Interviewer: The target is a DUF6522 family protein from Lichenihabitans: MKVERGPDGDYLIDPAMLAAKFGLPLERFRQKNRIGQVTSLVEAGEGDDAGTHRLTVRCGRQVWRAVIDDQHVILQDEMIG

The starting antibody Fv, numbered sequentially along each chain, is: VH: QVQLVQSGAEVKKPGSSVKVSCKASGGTVSNNLVSWVRQAPGQGLEWMGWILPGLGKENYAQKFQGRVIITADESSNTAYMELNSLKSEDTAVYYCAKHQHPESEFFRIKPSPILSIWGQGTMVTVSS VL: DIVLTQTPLSLPVSLGDQASISCRSSQSLLHSDGNGYVHWYLQKPGQSPKLLIYKVSNRASGVPDRFSGSGSGTDFTLKISRVEAEDLGVYFCSQSLRSKTITFGAGTKLELK

Predicted structure:
């Protein structure tokens, strides 16, 4: 799976995919996002992981975390919590 | 639009502490980085640190490590910056700042902090 | 730490002039994602800073097209094609390479001759 980049350089993720990861209907996930109940962060890999990035998305008690390569392909992902 | 409103000006003695608040309206403090930046009179901008309340993360500029504590209270939608062991050199205007994502059909993750929304500033004067 | 050096520190102009401000970084600001994380802010007297340009060349909402940003690697430039009175103030370049740290240049004061 590949992550899109917007013209402004943001990482763009299909909200239906994230909703499925969190076990939520898409519209419920979109509602949570609109009211600021979804938090995200991008971190660049260092040392041996240089050239990769880690995406973290929290919704409620669950956290989705993914590692992407320099072609924005998801190399691995996991749910935490 | 998201607005950031800061607490009022403060006059402090050397050796004391100050805690400046930054309340968000029209949005939340929780889902994106909230940065604190200060500006001494006639000087440039100096980044102090940020907090990401929704992931429980914070980071501080090395110069302020050990003296600054940045926190957030999600229930009151307010971020705080506390600076301890004040010196006259800490006399400055203190700003909070953050970025707001526009609504989108995609879920957006911003790769770095861009400070598009700034509070009005809080003057902190440290004098004996 | 990444150091940003702005030149000039003071830029006297006449209204209608073209203005150019340089920001040089001690390290490459090219992120592994291919983007430069250099931003420009304008602070008018008595006001908070205001975002003008983000990620080298993207104008913030409401910023006129007479403002343009360019550059790569370590050298970045803000240009104003025709200076207007509302453009006067102090311009800061900034870097935010990922979510680690933010630094600012010392500022360039755009002022009337």
């Amino acid at each position: 799976m590949k992550v899109e980049r917007g013209p402004d350089g943001d990482y763009l993720i299909d909200p239906a995919m994230l909703a499925a990861k969190f076990g939520l209907p898409l519209e419920r996930f979109r509602q949570k996002n609109r009211i600021g109940q979804v938090t995200s962060l991008v971190e660049a890999g260092e040392g041996d992981d240089a050239g990769t990035h880690r995406l973290t998305v929290r919704c409620g008690r669950q956290v989705w975390r993914a590692v992407i390569d320099d072609q924005h392909v998801i190399l691995q992902d996991e749910m935490i919590g | 639009q998201v607005q950031l409103v800061q607490s009022g000006a403060e006059v402090k003695k050397p050796g004391s502490s100050v805690k400046v608040s930054c309340k968000a309206s029209g949005g939340t403090v929780s889902n994106n980085l909230v940065s604190w930046v200060r500006q001494a009179p006639g000087q440039g901008l100096e980044w102090m640190g940020w907090i990401l309340p929704g992931l429980g993360k914070e980071n501080y500029a090395q110069k302020f490590q050990g003296r600054v504590i940045i926190t957030a209270d999600e229930s009151s939608n307010t971020a705080y910056m506390e600076l301890n062991s004040l010196k006259s050199e800490d006399t400055a205007v203190y700003y909070c700042a953050k970025h707001q994502h526009p609504e989108s059909e995609f879920f957006r993750i911003k790769p770095s902090p861009i400070l598009s929304i700034w509070g009005q500033g809080t003057m902190v004067t440290v004098s004996s | 730490d990444i150091v940003l050096t702005q030149t000039p520190l003071s830029l006297p102009v006449s209204l209608g002039d073209q203005a150019s401000i340089s920001c040089r970084s001690s390290q490459s600001l090219l992120h592994s994602d291919g983007n430069g994380y250099v931003h420009w802010y304008l602070q008018k007297p008595g006001q908070s800073p205001k975002l003008l340009i983000y990620k080298v060349s993207n104008r913030a909402s409401g910023v006129p097209d007479r403002f343009s940003g360019s550059g790569s690697g370590t050298d970045f430039t803000l240009k104003i094609s025709r200076v207007e009175a509302e453009d006067l103030g102090v311009y800061f370049c900034s870097q935010s390479l990922r979510s680690k740290t933010i630094t600012f240049g010392a500022g360039t004061k755009l002022e009337l001759k």

Designer: All structures and binding changes here are computed, not measured, and reflect how a prediction model rates each variant's interface.

Interviewer: With H: and L: marking the binder's heavy and light chains, and target residues unprefixed, what do H:G54R and L:S99P do?

Designer: The pair ranks far lower. Originally, the H:G54 backbone hydrogen-bonds to R58, and L:S99 to the V42 backbone. The variant cannot be placed reliably, so its contacts are unknown. Arginine may repel R58, while proline removes serine's hydroxyl.

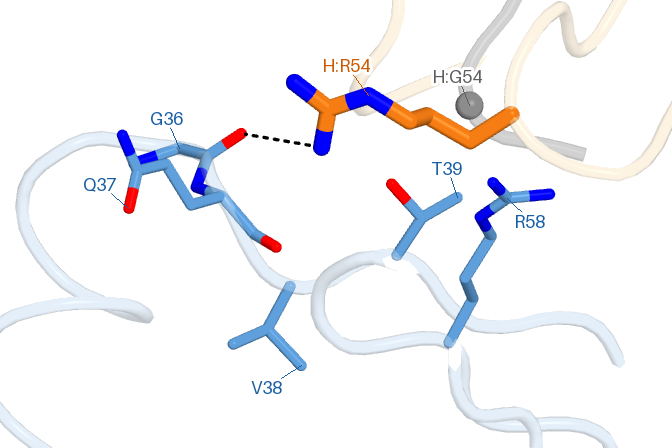
H:G54R near T39 and R58, with the old side chain gray, the new one orange and target residues blue. In every panel, a dashed line is a polar contact in that particular model; some don't hold up in repeat predictions, and the text doesn't count them.

Interviewer: What about H:L55Q with L:N35Q?

Designer: The modelled interaction gets weaker. H:L55 rests against T39, L41, T56 and R58, whereas L:N35 only grazes R5 and G9. Polar glutamine may suit the leucine's patch poorly, but the new arrangement is uncertain and neither replacement is isolated.

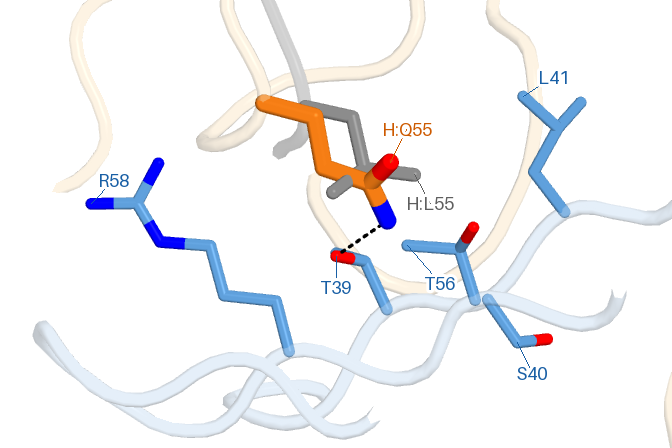
H:L55Q beside T39, L41, T56 and R58.

Interviewer: And H:G54R with H:F107I?

Designer: This ranks far lower, without a dependable pose. H:F107 sits among I13, L18, F29, N33, V38, S40 and V57, and its backbone bonds to that of I13. Isoleucine may underfill this largely hydrophobic pocket, though H:G54R could also be responsible.

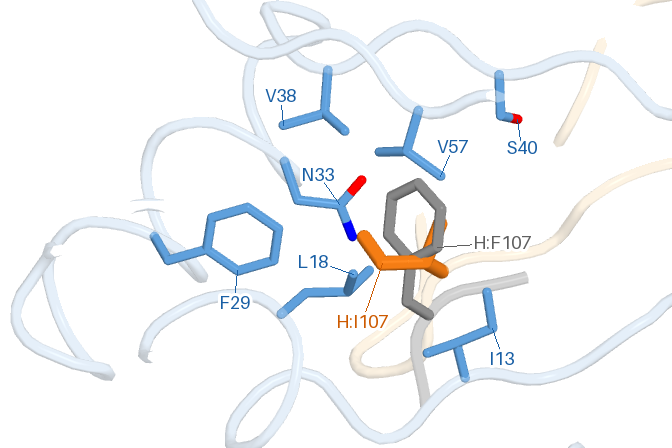
H:F107I among I13, L18, F29, V38 and V57.

Interviewer: How does H:F106Y with L:H31Y fare?

Designer: Its rank is about unchanged, so the starting sequence remains the working design. Either ring at H:106 lies against L12. L:Y31 keeps the histidine's packing against H53 but loses its hydrogen bond.

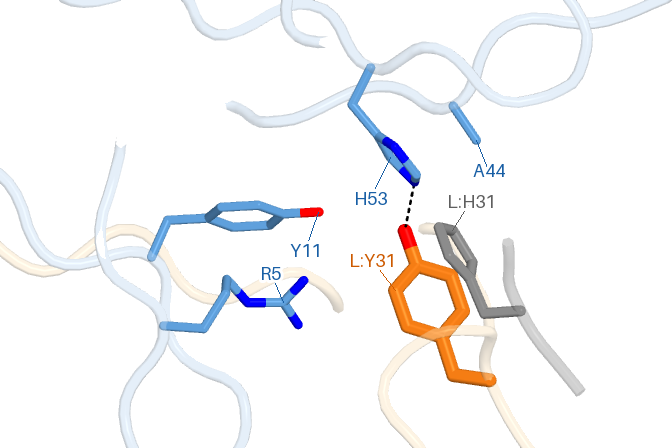
L:H31Y with R5, Y11, A44 and H53.

Interviewer: What happens with H:N31D and H:K57G?

Designer: The modelled interaction becomes much weaker, and its geometry unclear. H:N31 originally touches G36, while H:K57 leans on L41 and forms a salt bridge with E43, despite the positive R54 nearby. Glycine gives up that side chain, a plausible cost, though the new aspartate may also matter.

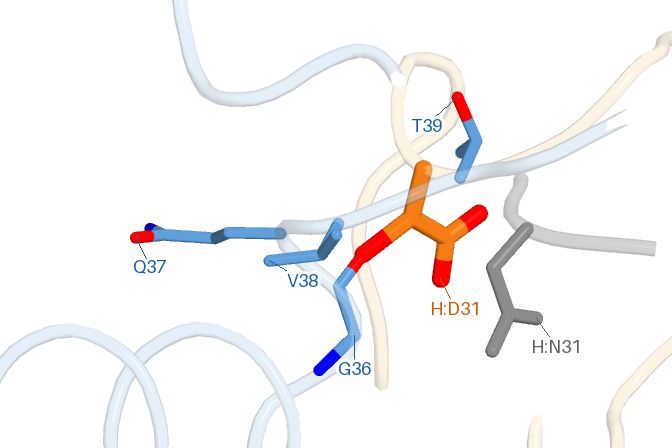
H:N31D near G36, Q37, V38 and T39.

Interviewer: Suppose H:K57Q accompanies H:F107I?

Designer: That trial ranks far lower and yields no trustworthy placement. Glutamine cannot make the E43 salt bridge, and isoleucine offers the pocket no aromatic ring. Either loss could explain it.

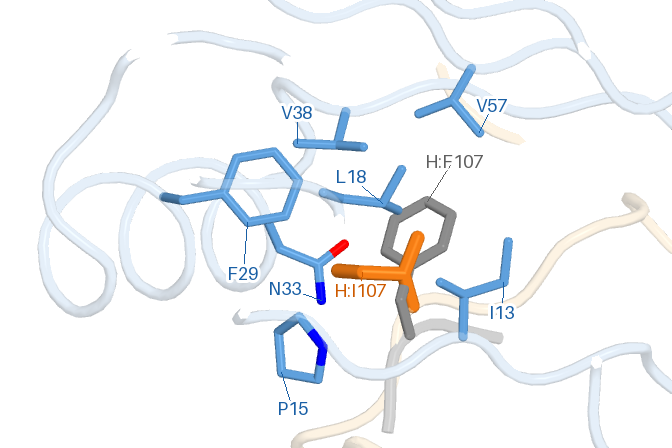
H:F107I surrounded by I13, L18, F29, N33 and V38.

Interviewer: What does H:R108N do alone?

Designer: It ranks lower. The arginine forms salt bridges with D8 and D10 and lies against L12. The new contacts are unresolved, but short, neutral asparagine probably serves this acidic patch less well.

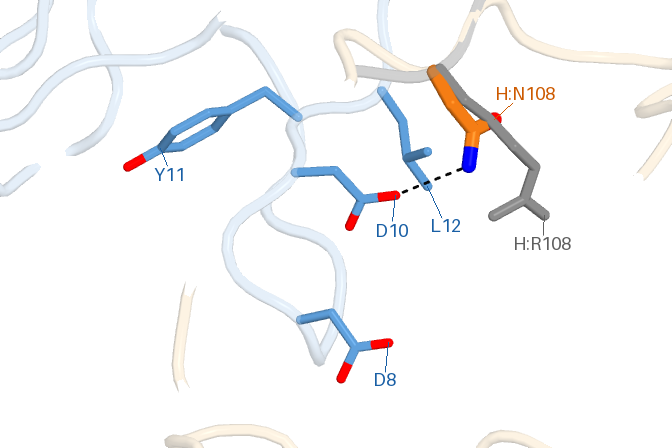
H:R108N near D8, D10 and L12.

Interviewer: And H:G54A with L:N58Q?

Designer: The modelled interaction gets far weaker, with no settled pose. L:N58 has no consistent target contact, while the H:G54 backbone bonds to R58. Every trial replacing this glycine drops sharply, suggesting the loop needs its small size or flexibility, though it is never changed alone.

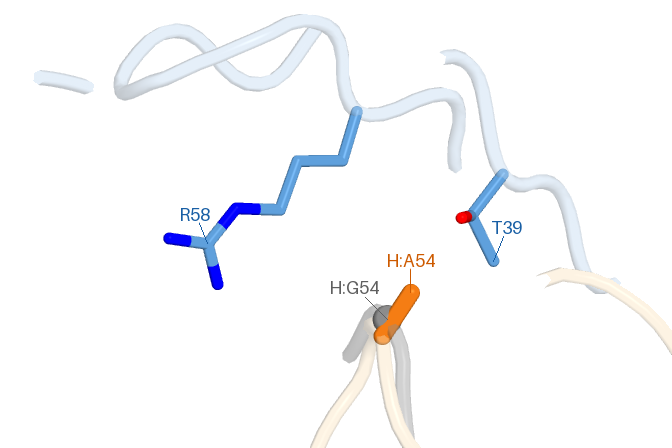
H:G54A beside T39 and R58.

Interviewer: How about H:E105L and H:I109F?

Designer: They rank far lower. H:E105 only brushes P15 and R30, but H:I109 pairs its backbone with Y11 and nestles among I13, S40, L41, V42 and the target's L55. Phenylalanine may be too bulky there, although no reliable structure shows this and the replacements are not separated.

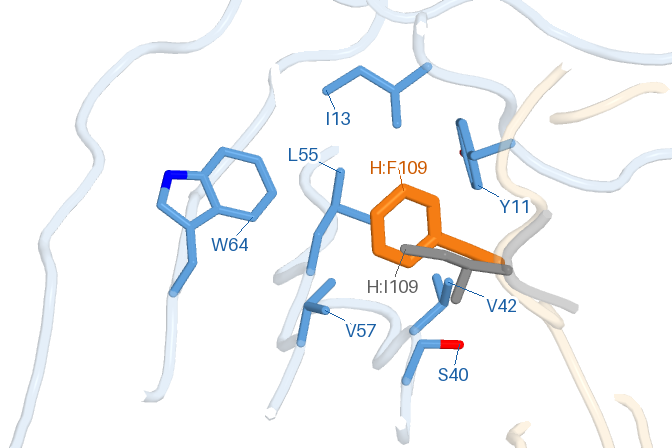
H:I109F among target residues Y11, I13, S40, V42 and L55.

Interviewer: What comes of L:H31Y with L:S99N?

Designer: It ranks far higher and becomes the working design. L:N99 keeps serine's hydrogen bond to the V42 backbone and adds packing against L41. L:Y31 again touches H53 without the histidine's hydrogen bond. Elsewhere, H:R108 takes over packing against D10 from H:K110. Asparagine's longer reach may help, but the gain belongs to the pair.

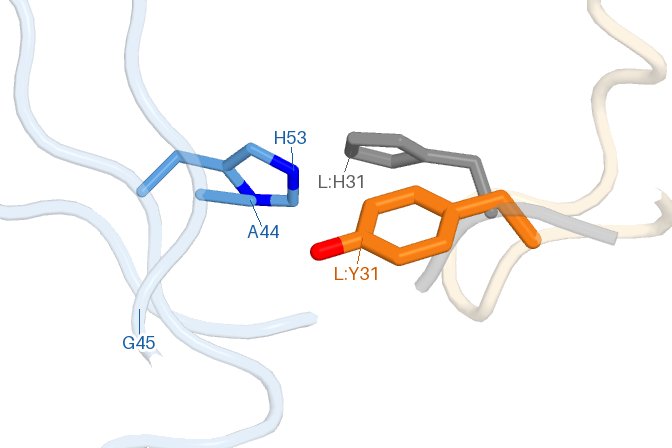
L:H31Y near A44, G45 and H53.

Interviewer: From there, what does L:S32E do?

Designer: The modelled interaction gets stronger, and the replacement is kept. Serine hardly reaches H53, whereas glutamate lies against it and hydrogen-bonds to it, probably thanks to its greater length and its carboxylate acceptor. H:T28 also gains a bond to the G36 backbone.

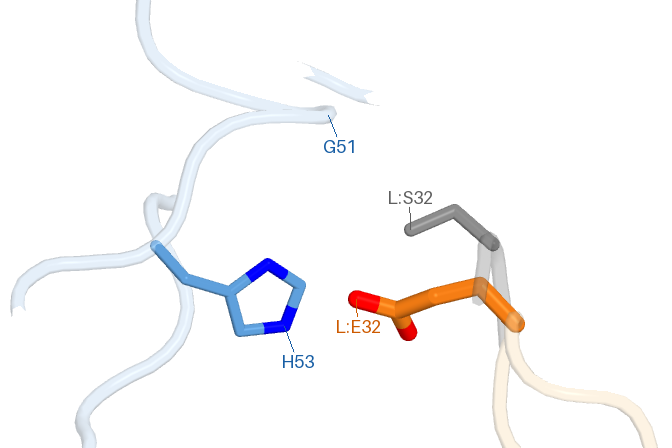
L:S32E beside G51 and H53.

Interviewer: And H:N31K with L:Y37E?

Designer: That ranks far lower. H:K31 keeps the G36 contact and adds hydrogen bonds to N33, while L:E37 loses tyrosine's faint contact with R5, D8 and G9. Elsewhere, some contacts appear and others vanish, leaving no clear explanation. Glutamate may be unwelcome near the acidic D8.

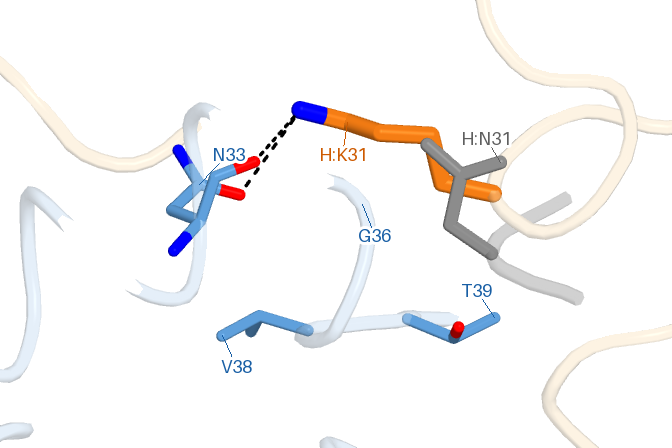
H:N31K with N33, G36, V38 and T39.

Interviewer: What about H:F106Y with L:Y37F?

Designer: The ranking holds about level, so neither is adopted. H:Y106 meets L12 as phenylalanine does, and L:F37 makes no lasting target contact. The light touch of L:Y37 therefore seems dispensable.

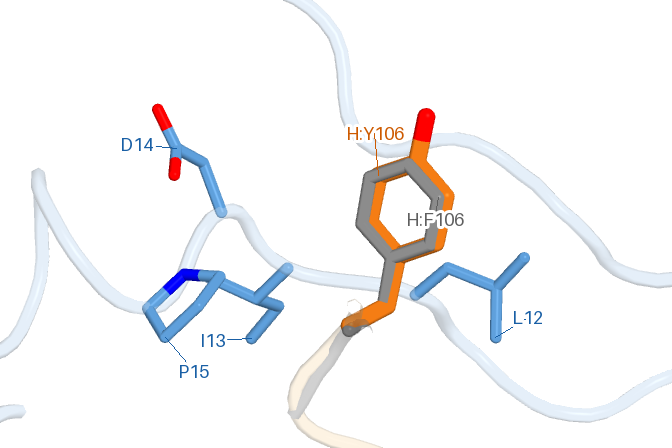
H:F106Y beside L12, I13, D14 and P15.

Interviewer: And H:F106Y with H:K110S?

Designer: This trial ranks higher, and both join the working design. H:Y106 stays against L12, while H:S110 gives up lysine's D10 salt bridge and only skims D10 and V42. New hydrogen bonds link the H:N31 and S40 backbones, and L:Y31 with Y11, although L:E32 loses its bond to H53. A smaller side chain may let the loops settle differently, but neither replacement is tested alone.

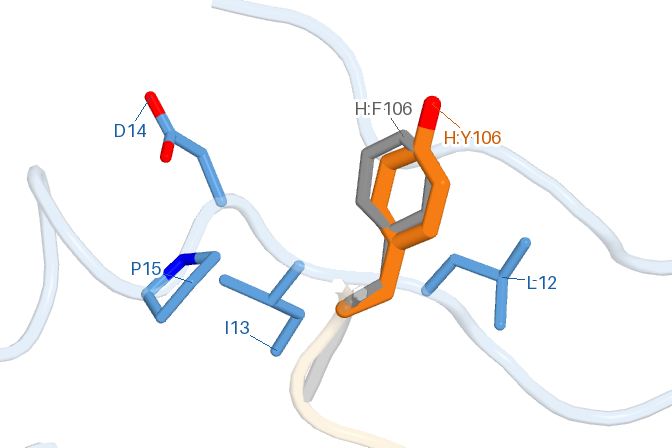
H:F106Y along the target stretch from L12 to P15.

Interviewer: How do H:L55F and H:F107H fare?

Designer: The modelled interaction is much weaker. H:F55 retains leucine's contacts with T39, T56 and R58 and adds S40 and L41. H:H107 keeps the backbone bond to I13 and hydrogen-bonds to N33 and S40, but no longer packs against I13 or F29. Polar bonds may compensate poorly for lost hydrophobic burial, though H:F55 could share the blame.

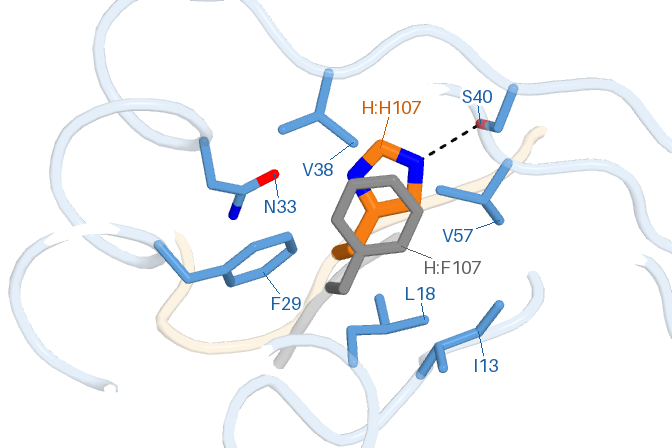
H:F107H among I13, L18, F29, N33 and S40.

Interviewer: What does H:E103D change?

Designer: The rank is essentially the same, and the working design stays. Glutamate only grazes R34, and the shorter aspartate has no regular contact, so little seems at stake.

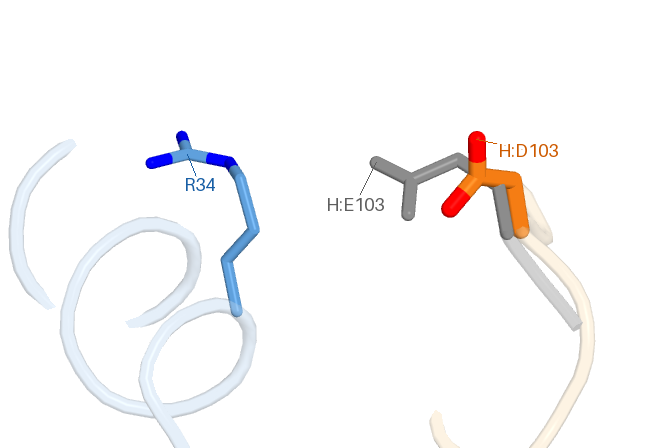
H:E103D near R34.

Interviewer: Which design is best overall?

Designer: The one carrying H:F106Y, H:K110S, L:H31Y, L:S32E and L:S99N, which ranks far higher than the start and has a confidently predicted interface: VH: QVQLVQSGAEVKKPGSSVKVSCKASGGTVSNNLVSWVRQAPGQGLEWMGWILPGLGKENYAQKFQGRVIITADESSNTAYMELNSLKSEDTAVYYCAKHQHPESEYFRISPSPILSIWGQGTMVTVSS VL: DIVLTQTPLSLPVSLGDQASISCRSSQSLLYEDGNGYVHWYLQKPGQSPKLLIYKVSNRASGVPDRFSGSGSGTDFTLKISRVEAEDLGVYFCSQSLRNKTITFGAGTKLELK

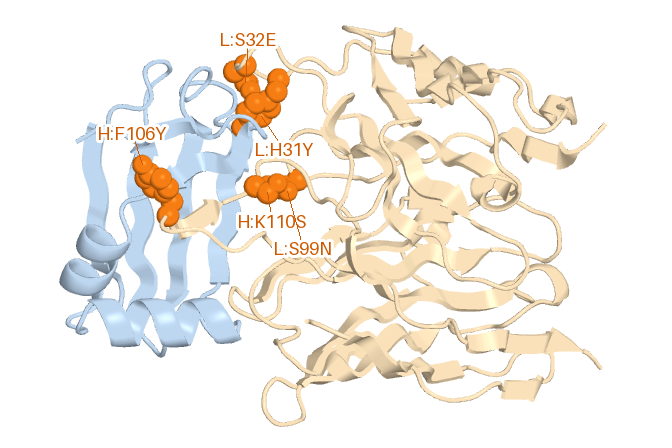
The final complex, with the target pale blue, the binder pale orange and side chains that differ from the start as orange spheres.

Interviewer: What does this target want from a binder?

Designer: The predictions favor a heavy-chain CDR3 loop whose backbone pairs with Y11 and I13, with phenylalanine at H:107 in the hydrophobic pocket, isoleucine at H:109 beside it, and arginine at H:108 facing D8 and D10. Around that core, they favor keeping glycine at H:54, leucine at H:55 and lysine at H:57 for E43, although this evidence comes from paired replacements.

On the light chain, they favor glutamate at L:32 against H53, and asparagine at L:99 reaching L41 and V42, together with tyrosine at L:31. Either aromatic tried at H:106 fits, and serine at H:110 does well alongside the tyrosine.

They argue against removing the H:108 charge and, less directly, against a smaller or polar H:107, a bulkier H:109 or an acid at L:37. Extra hydrogen bonds alone do not guarantee a stronger predicted interaction.